The target is a DUF493 domain-containing protein from Pseudomonadota, and the sequence shown may be just one domain of it. Its binding site combines a largely hydrophobic strand at the end of the chain with a neighbouring helix and nearby strands and loops. The binder is a nanobody, numbered sequentially along its chain. Nothing here has been made or tested, so all structures and binding effects are predictions.

Target sequence: MVGPPSPLSFPTDYPVKVVGRPEDGFRARVHSIVLRHAPALDAERVTERPSANGKYVSISYVLVAESRAQIEALIAELQACDGVMMLL

Starting nanobody: EVQLVESGGGLVQAGGFLRLSCELRGSTFGLYNFAWFRQAPGKEREFVAGMDRNGEAIEFVKGRFTISRDNAKSTVYLQMSSLKPEDTAIYFCARNVGRVLTVIPLSLTYWGRGTQVTVSS

The predicted pose of the binder on its target:
């Protein structure tokens, strides 16, 4: 059996980090996907950090999640997004 | 049943080193992405390093922690050097399937039981 250790109560702040190579429009592709699923995202709640060797970027979003279905759809689209290597 | 078994933790003085091991049992090692997380008392679990099933490594503890894998031993390692008291935590190994290493609250994630690392000043 696998699943989250506790149920989420919506709406909730939901942090997600997207890690990938900052090449070929990566940032724009990730931002577009996140905004489609969370159009009220506050730009002040988006940050970036380079990886230890500088080859990768981690883009951190703190979005307001309205439902489990919304977040599952976001994760699925990010998993299919070219250049995404990790979702944390 | 598929299991992750962490080992290699212990008490070490600041400036020291440890190598943590995470052995996969009961499944085909090459199918999985792996990650190391740590959790200090009263804090959330924190991503340390990850390696996808193709061997691509991503590390966020600059110059001090290195992730590696040994397919013959079905084991993922975390080599820790220049240890500091703030590195004190329980270290967990996690794994998942798929192209993208996904370790978030709503994702399917399998965790080991963890291994304690304590760094004295």
């Amino acid at each position: 059996m696998v699943g989250p250790p506790s149920p989420l109560s919506f709406p909730t702040d939901y942090p997600v980090k997207v890690v990938g190579r900052p090449e070929d429009g990566f940032r724009a592709r990730v931002h577009s996907i996140v905004l489609r699923h969370a159009p009220a995202l506050d730009a002040e709640r988006v940050t970036e950090r380079p990886s230890a060797n500088g080859k990768y970027v981690s883009i951190s979003y703190v979005l307001v999640a309205e439902s489990r279905a919304q977040i599952e759809a976001l994760i699925a689209e990010l998993q299919a997004c070219d250049g995404v290597m990790m979702l944390l | 049943e598929v299991q992750l078994v962490e080992s290699g933790g212990g008490l070490v003085q600041a400036g020291g080193f440890l190598r943590l091991s995470c052995e996969l049992r009961g499944s085909t090692f090459g199918l999985y992405n792996f990650a190391w997380f740590r959790q200090a008392p009263g804090k959330e679990r924190e991503f340390v390093a990850g390696m996808d099933r193709n061997g691509e490594a991503i590390e966020f503890v600059k110059g001090r922690f290195t992730i590696s894998r040994d397919n013959a031993k079905s084991t993922v390692y975390l080599q820790m050097s220049s240890l500091k008291p703030e590195d004190t935590a329980i270290y967990f190994c996690a794994r998942n399937v798929g192209r993208v290493l996904t370790v978030i609250p709503l994702s399917l994630t399998y965790w080991g039981r963890g291994t304690q690392v304590t760094v004295s000043s």

At the start, the binder's CDR3 loop runs alongside target Met85 to Leu88, with Leu101 and Val103 forming backbone hydrogen bonds to that strand. CDR2 and the framework reach across to target Arg21, Ala52 and Tyr56. Each variant is built on the reference, the best design so far, and compared with it.

## Variant 1: position 104

What does phenylalanine in place of Ile104, in CDR3, do to binding?

It is predicted to weaken binding. The binder's isoleucine rests against target Ile75 and Leu88. Phenylalanine keeps these and also reaches Tyr14, Val16 and Leu87, so wider contact does not guarantee a better design. A rigid ring may fit this hydrophobic patch awkwardly.

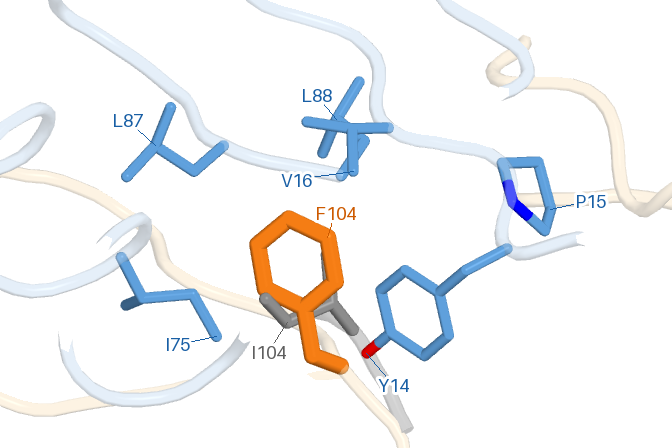
Phenylalanine (orange) in place of Ile104 (gray), with target residues in blue, including Tyr14, Val16, Ile75 and Leu88. These views use one predicted model apiece and draw its polar contacts as dashes; only those that persist from model to model count as bonds in the text.

## Variant 2: positions 99, 101 and 103

How does CDR3 fare with leucine in place of Arg99, phenylalanine in place of Leu101 and methionine in place of Val103?

The modelled interaction gets weaker. Arg99 hydrogen-bonds to the backbone of target Gln79, Cys81 and Val84, which leucine's hydrocarbon side chain cannot do. Positions 101 and 103 keep their backbone pairing, and the methionine adds contact with target Leu88, but binder Val100 loses target Val84 and Met85. Losing arginine is a plausible cause, though the edits are not separated here.

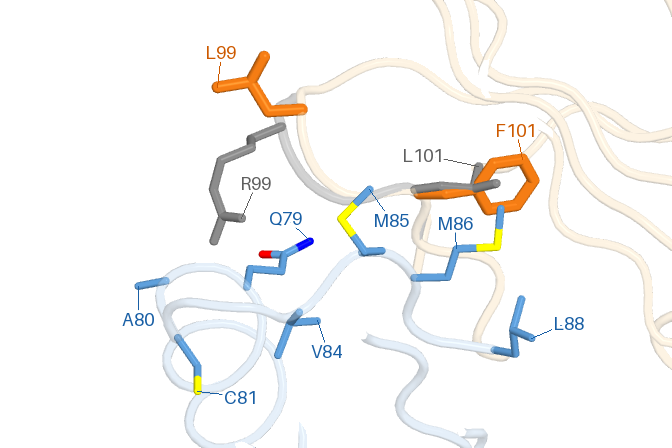
Leucine in place of Arg99 and phenylalanine in place of Leu101, near target Gln79, Cys81, Val84 and Met86.

## Variant 3: position 99

What follows from tyrosine in place of Arg99 alone?

This variant is less likely to bind, by the model. Tyrosine only grazes target Met85, and the hydrogen bonds to the target backbone disappear. Arginine's long, flexible side chain can donate to several backbone carbonyls at once, which probably explains why neither leucine nor tyrosine reproduces its contacts.

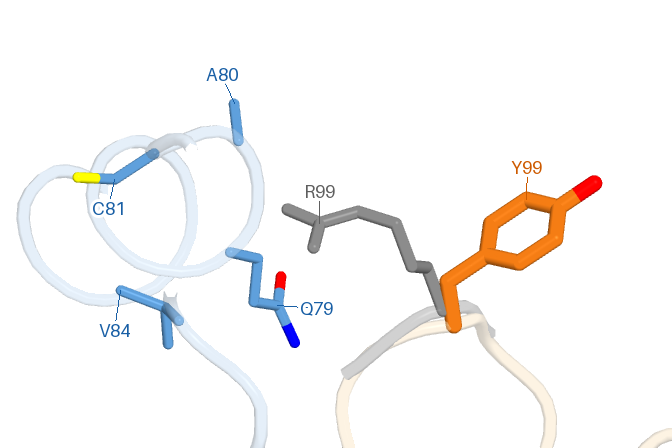
Tyrosine in place of Arg99, beside target Gln79, Ala80, Cys81 and Val84.

## Variant 4: position 100

What is the effect of phenylalanine in place of Val100?

Predicted binding weakens. This CDR3 valine nestles among target Gln79 and Val84 to Leu87. The model cannot place the phenylalanine variant reliably, so its contacts are unknown, but a space that suits valine may be too tight for a ring.

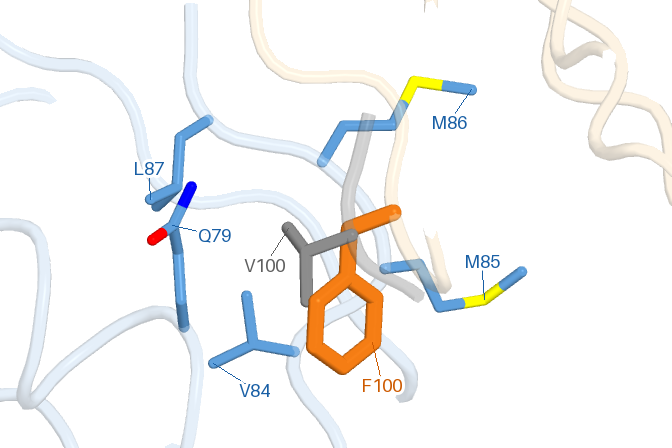
Phenylalanine in place of Val100, with target Gln79 and Val84 to Leu87.

## Variant 5: position 106

Does isoleucine in place of Leu106, further along CDR3, change anything?

The modelled interaction stays about the same. Both side chains touch target Leu8, Tyr14, Arg68 and Ile71. The variant adds backbone hydrogen bonds to Tyr14 and Arg68, while binder Pro105 loses contact with Tyr14. These similar hydrophobic residues seem interchangeable here, and the starting design remains the reference.

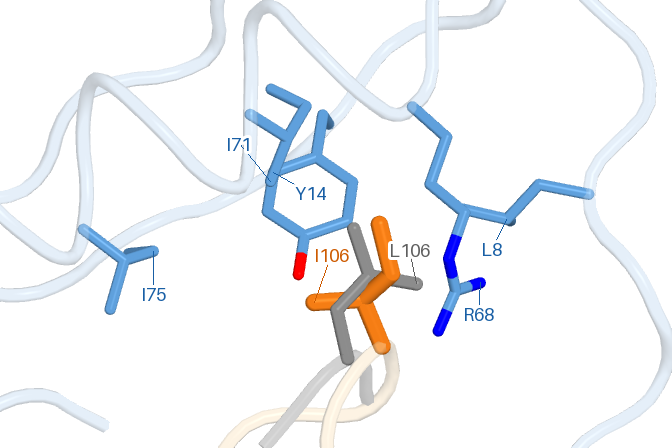
Isoleucine in place of Leu106, among target Leu8, Tyr14, Arg68 and Ile71.

## Variant 6: position 105

What happens with glycine in place of Pro105 in CDR3?

The edit is predicted to strengthen binding, and it is carried forward. Proline leans on target Tyr14, whereas glycine makes a backbone hydrogen bond to it. Binder Val103 gains target Leu88 and binder Ile104 gains Val16 and Leu87, although Leu106 gives up Leu8, Tyr14 and Arg68. Proline restricts the backbone and lacks an amide hydrogen, so glycine may free the loop to settle against the target's strands.

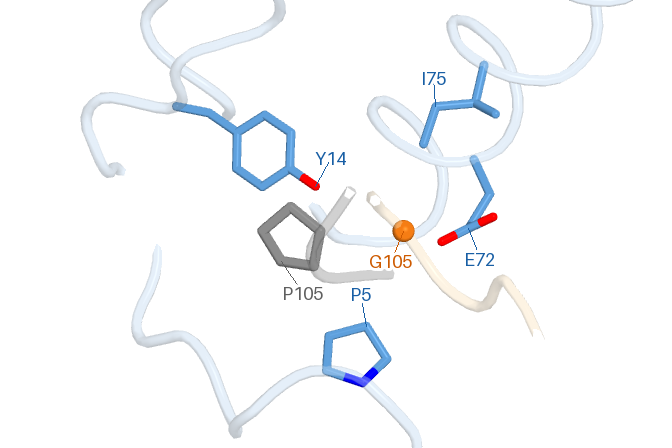
Glycine in place of Pro105 near target Tyr14, Glu72 and Ile75, with the old binder overlaid on the new pose.

## Variant 7: position 109

How does aspartate in place of Thr109, late in CDR3, affect the design?

By the model, it is more likely to bind, and it becomes the reference. Threonine brushes target Met1 and Val2, while aspartate makes no lasting contact. Elsewhere binder Phe60 gains target Leu88, but binder Phe47 loses Met86, Ile58 loses Met85, and Glu59 loses its backbone bond to Ala52. These shifts do not explain the gain.

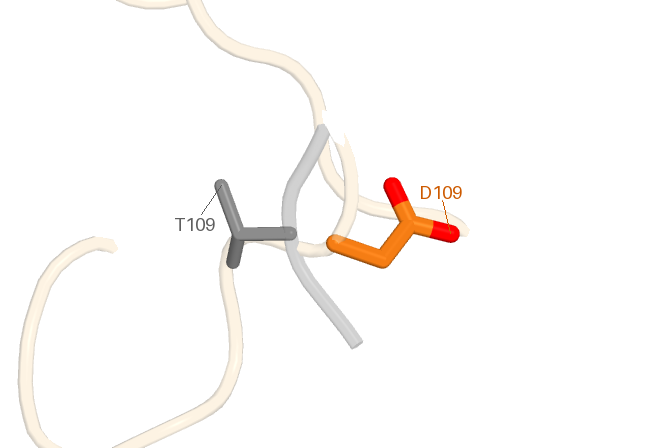
Aspartate in place of Thr109, with the old binder overlaid on the new pose and no target residue near enough to draw.

## Variant 8: positions 30, 97 and 104

What comes of serine in place of Gly30 in CDR1, together with proline in place of Val97 and leucine in place of Ile104 in CDR3?

Together they weaken the modelled interaction. Positions 30 and 97 have no persistent target contact before or after, and leucine meets the same target residues as isoleucine: Val16, Ile75, Leu87 and Leu88. However, binder Arg99 loses its bonds to target Cys81 and Val84, and Val100 slips from Val84. The loop may be disturbed, but this variant cannot show by which edit.

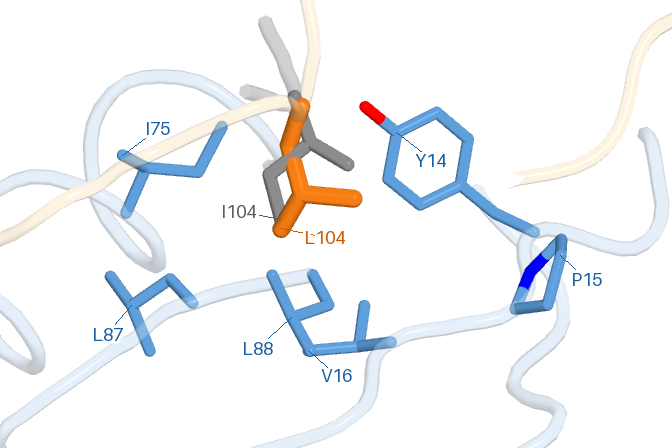
Leucine in place of Ile104, with target Val16, Ile75, Leu87 and Leu88.

## Variant 9: position 104

What does leucine in place of Ile104 do by itself?

Predicted binding becomes much weaker. The side chain still lies against target Val16, Ile75, Leu87 and Leu88, so the contacts offer no explanation. Isoleucine branches closer to the backbone than leucine does, which might matter to the loop's shape in this particular reference.

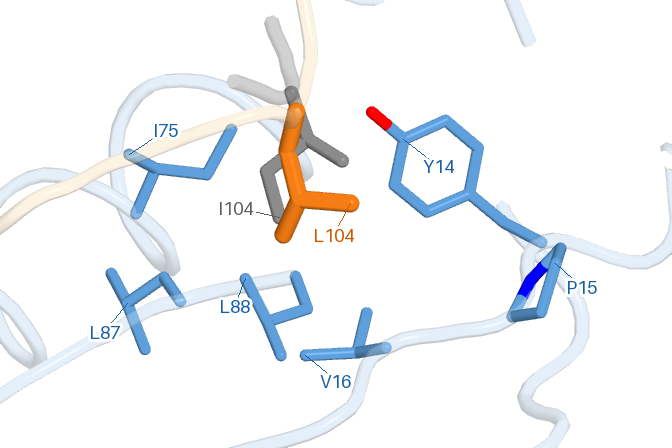
Leucine alone in place of Ile104, facing target Val16, Ile75, Leu87 and Leu88.

## Variant 10: position 100

How does the design respond to isoleucine in place of Val100?

It is less likely to bind, by the model. Isoleucine keeps valine's target partners, but binder Arg99 loses its bond to target Cys81, and Leu101 loses its backbone pairing with Met85. Together with the phenylalanine result, this suggests a snug space where even one extra carbon displaces the neighbours.

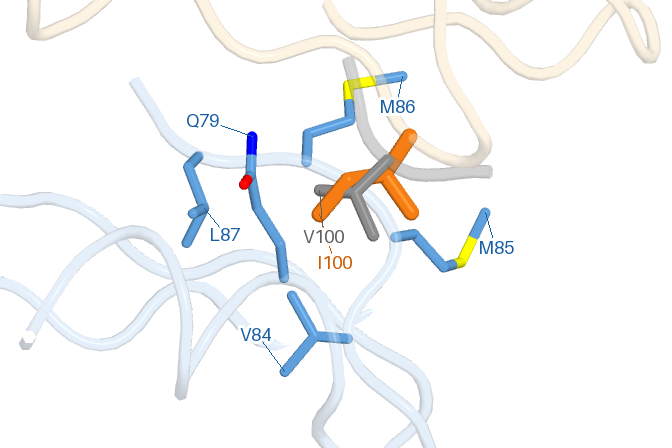
Isoleucine in place of Val100, surrounded by target Gln79 and Val84 to Leu87.

## Variant 11: position 31

What is the result of glycine in place of Leu31 in CDR1?

The modelled interaction gets far weaker. Neither residue holds a contact with the target. Binder Phe47, Ile58 and Glu59 regain target Met86, Met85 and Ala52 respectively, while Phe60 loses Leu88, none of which accounts for so large a drop. Leucine may help support the binder's own loops.

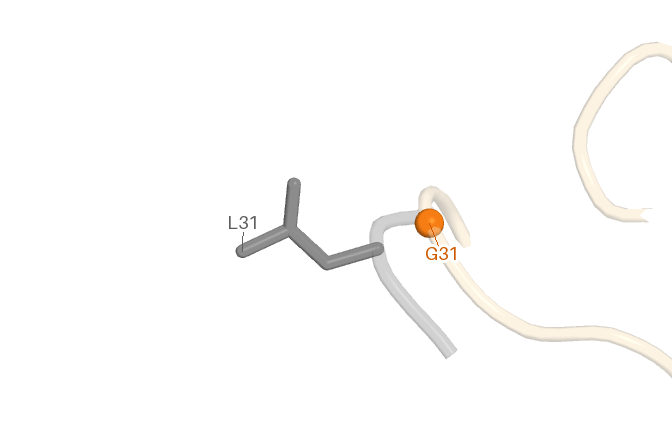
Glycine in place of Leu31, with no target residue close enough to show.

## Variant 12: position 54

Does glutamate in place of Asn54, in CDR2, make a difference?

Predicted binding is essentially unchanged, and the reference stays. Neither side chain engages the target, so the new charge has no partner there. Binder framework residues Arg45 and Phe92 pick up target Val2 without evident benefit.

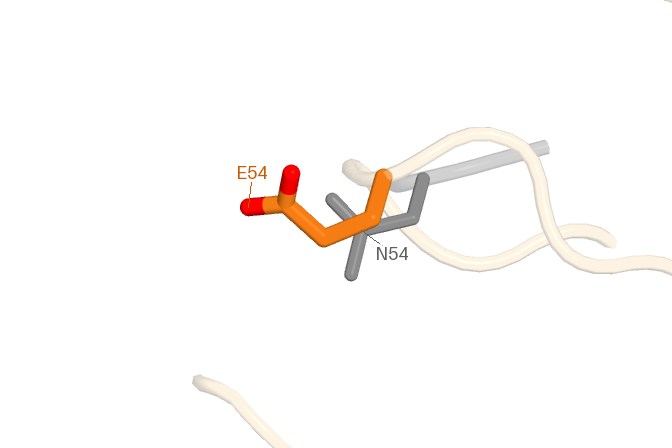
Glutamate in place of Asn54, with no target residue in drawing range.

## Variant 13: position 58

What about phenylalanine in place of Ile58 in CDR2?

The variant is about as likely to bind, by the model, and is not kept. Isoleucine touches target Met86 and Leu88, while the ring spreads over Val19, Tyr56, Met85 and Met86. Binder Phe47 regains Met86, but Gly105 loses its bond to target Tyr14. This surface seems to accept a larger hydrophobic residue, with gains and losses perhaps cancelling.

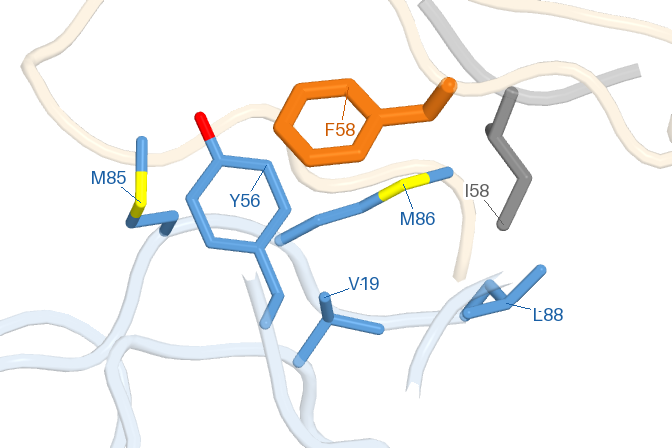
Phenylalanine in place of Ile58, near target Val19, Tyr56, Met85, Met86 and Leu88.

## Variant 14: positions 104, 107 and 109

How does CDR3 fare with leucine in place of Ile104, glycine in place of Ser107 and valine in place of Asp109?

The combination is predicted to strengthen binding, and all three edits enter the reference. Leucine keeps the same hydrophobic partners, glycine drops serine's faint contact with target Ile75 and Gln79, and position 109 stays off the target. Binder Asn33, Phe37 and Phe47 gain target Met85, Leu88 and Met86 respectively, while Phe60 loses Leu88 and Glu56 loses its bond to target Tyr56.

Since leucine alone is strongly unfavorable in the model, its effect appears to depend on the surrounding loop. A more flexible backbone might accommodate it, but the credit cannot go to any single edit.

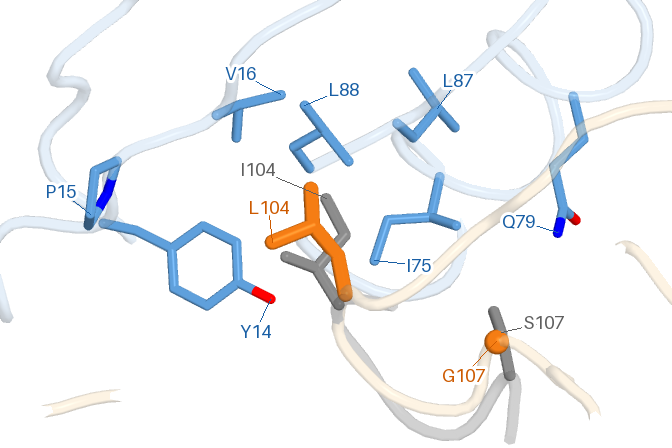
Leucine in place of Ile104 and glycine in place of Ser107, with target Val16, Ile75, Gln79 and Leu88.

## Variant 15: position 59

What happens with glutamine in place of Glu59 in CDR2?

The modelled interaction holds level, and the reference keeps glutamate. Both residues bond to target Ala52 backbone to backbone, which probably explains why removing the side chain's charge matters little.

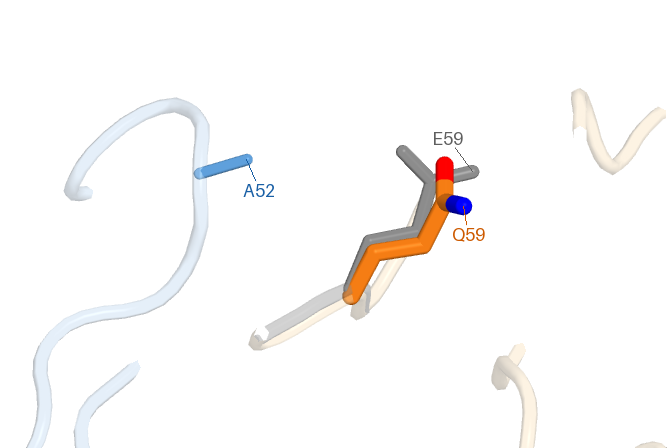
Glutamine in place of Glu59, next to target Ala52.

## Variant 16: position 110

What does glutamine in place of Tyr110, at the end of CDR3, do?

The design becomes far less likely to bind, by the model. Tyr110 has no stable target contact in this reference, nor does glutamine. Yet binder Asn33 loses target Met85, and binder Glu56 takes over from Asp52 both the salt bridge to target Arg21 and the hydrogen bond to Tyr56. The effect seems indirect, perhaps through the binder's own packing.

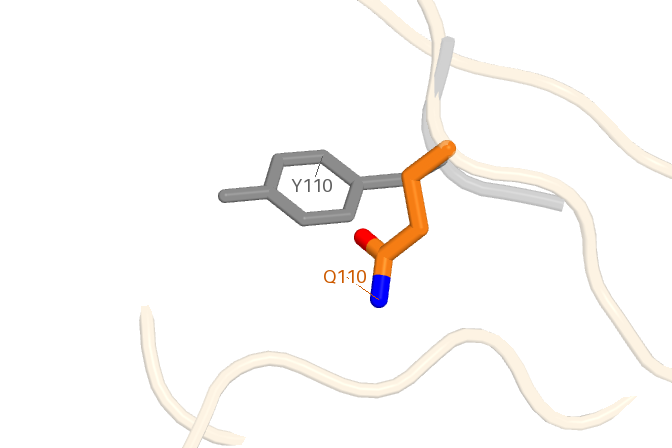
Glutamine in place of Tyr110, with the old binder overlaid on the new pose and no target residue close enough to draw.

## Variant 17: position 110

And how does tryptophan in place of Tyr110 compare with the reference?

It is predicted to weaken binding sharply. Tryptophan also stays clear of the target, while binder Asn33 again loses Met85 and Asp52 stops resting against target Tyr56. An aromatic ring is evidently not enough. Tyrosine's particular size and shape may hold the loop in position, though the contacts do not establish this.

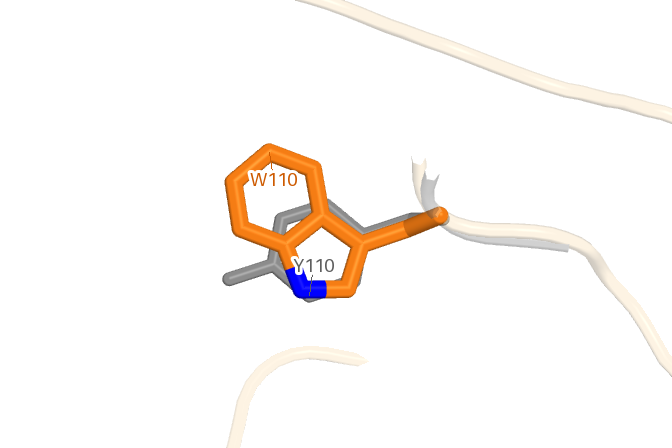
Tryptophan in place of Tyr110, with the old binder overlaid on the new pose and no target residue within range.

## The resulting design

The best design overall is variant 14, which carries Leu104, Gly105, Gly107 and Val109. By the model, it is far more likely to bind than the starting nanobody, and its interface is predicted with confidence.

Final sequence: EVQLVESGGGLVQAGGFLRLSCELRGSTFGLYNFAWFRQAPGKEREFVAGMDRNGEAIEFVKGRFTISRDNAKSTVYLQMSSLKPEDTAIYFCARNVGRVLTVLGLGLVYWGRGTQVTVSS

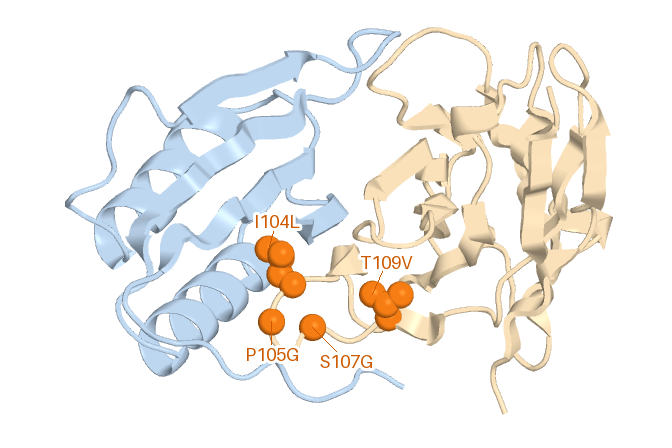
The final complex, with the target in pale blue, the binder in pale orange and side chains that differ from the start as orange spheres.

The predictions favor a CDR3 that pairs with target Met85 and Leu87 through the backbone of binder positions 101 and 103. Beside this pairing, they favor arginine at 99 to bond with the target backbone, a small valine at 100, and glycine at 105 next to target Tyr14. Position 104 suits an aliphatic side chain against target Val16, Ile75, Leu87 and Leu88, with leucine favored only in a design that also carries Gly107 and Val109.

Around that core, the modelled interface uses framework Phe37 and Phe47 to cover the target's terminal strand and Phe60 to lie against the region around target Pro50. Acidic binder residues Asp52 and Glu56 meet target Arg21 and Lys55, though no variant edits these supporting positions. Binder positions 54, 58, 59 and 106 tolerate the replacements tried.

The predictions argue against replacing Arg99, enlarging Val100 or putting phenylalanine at 104. They also favor keeping Leu31 and Tyr110, which appear to matter even when they make no lasting contact with the target.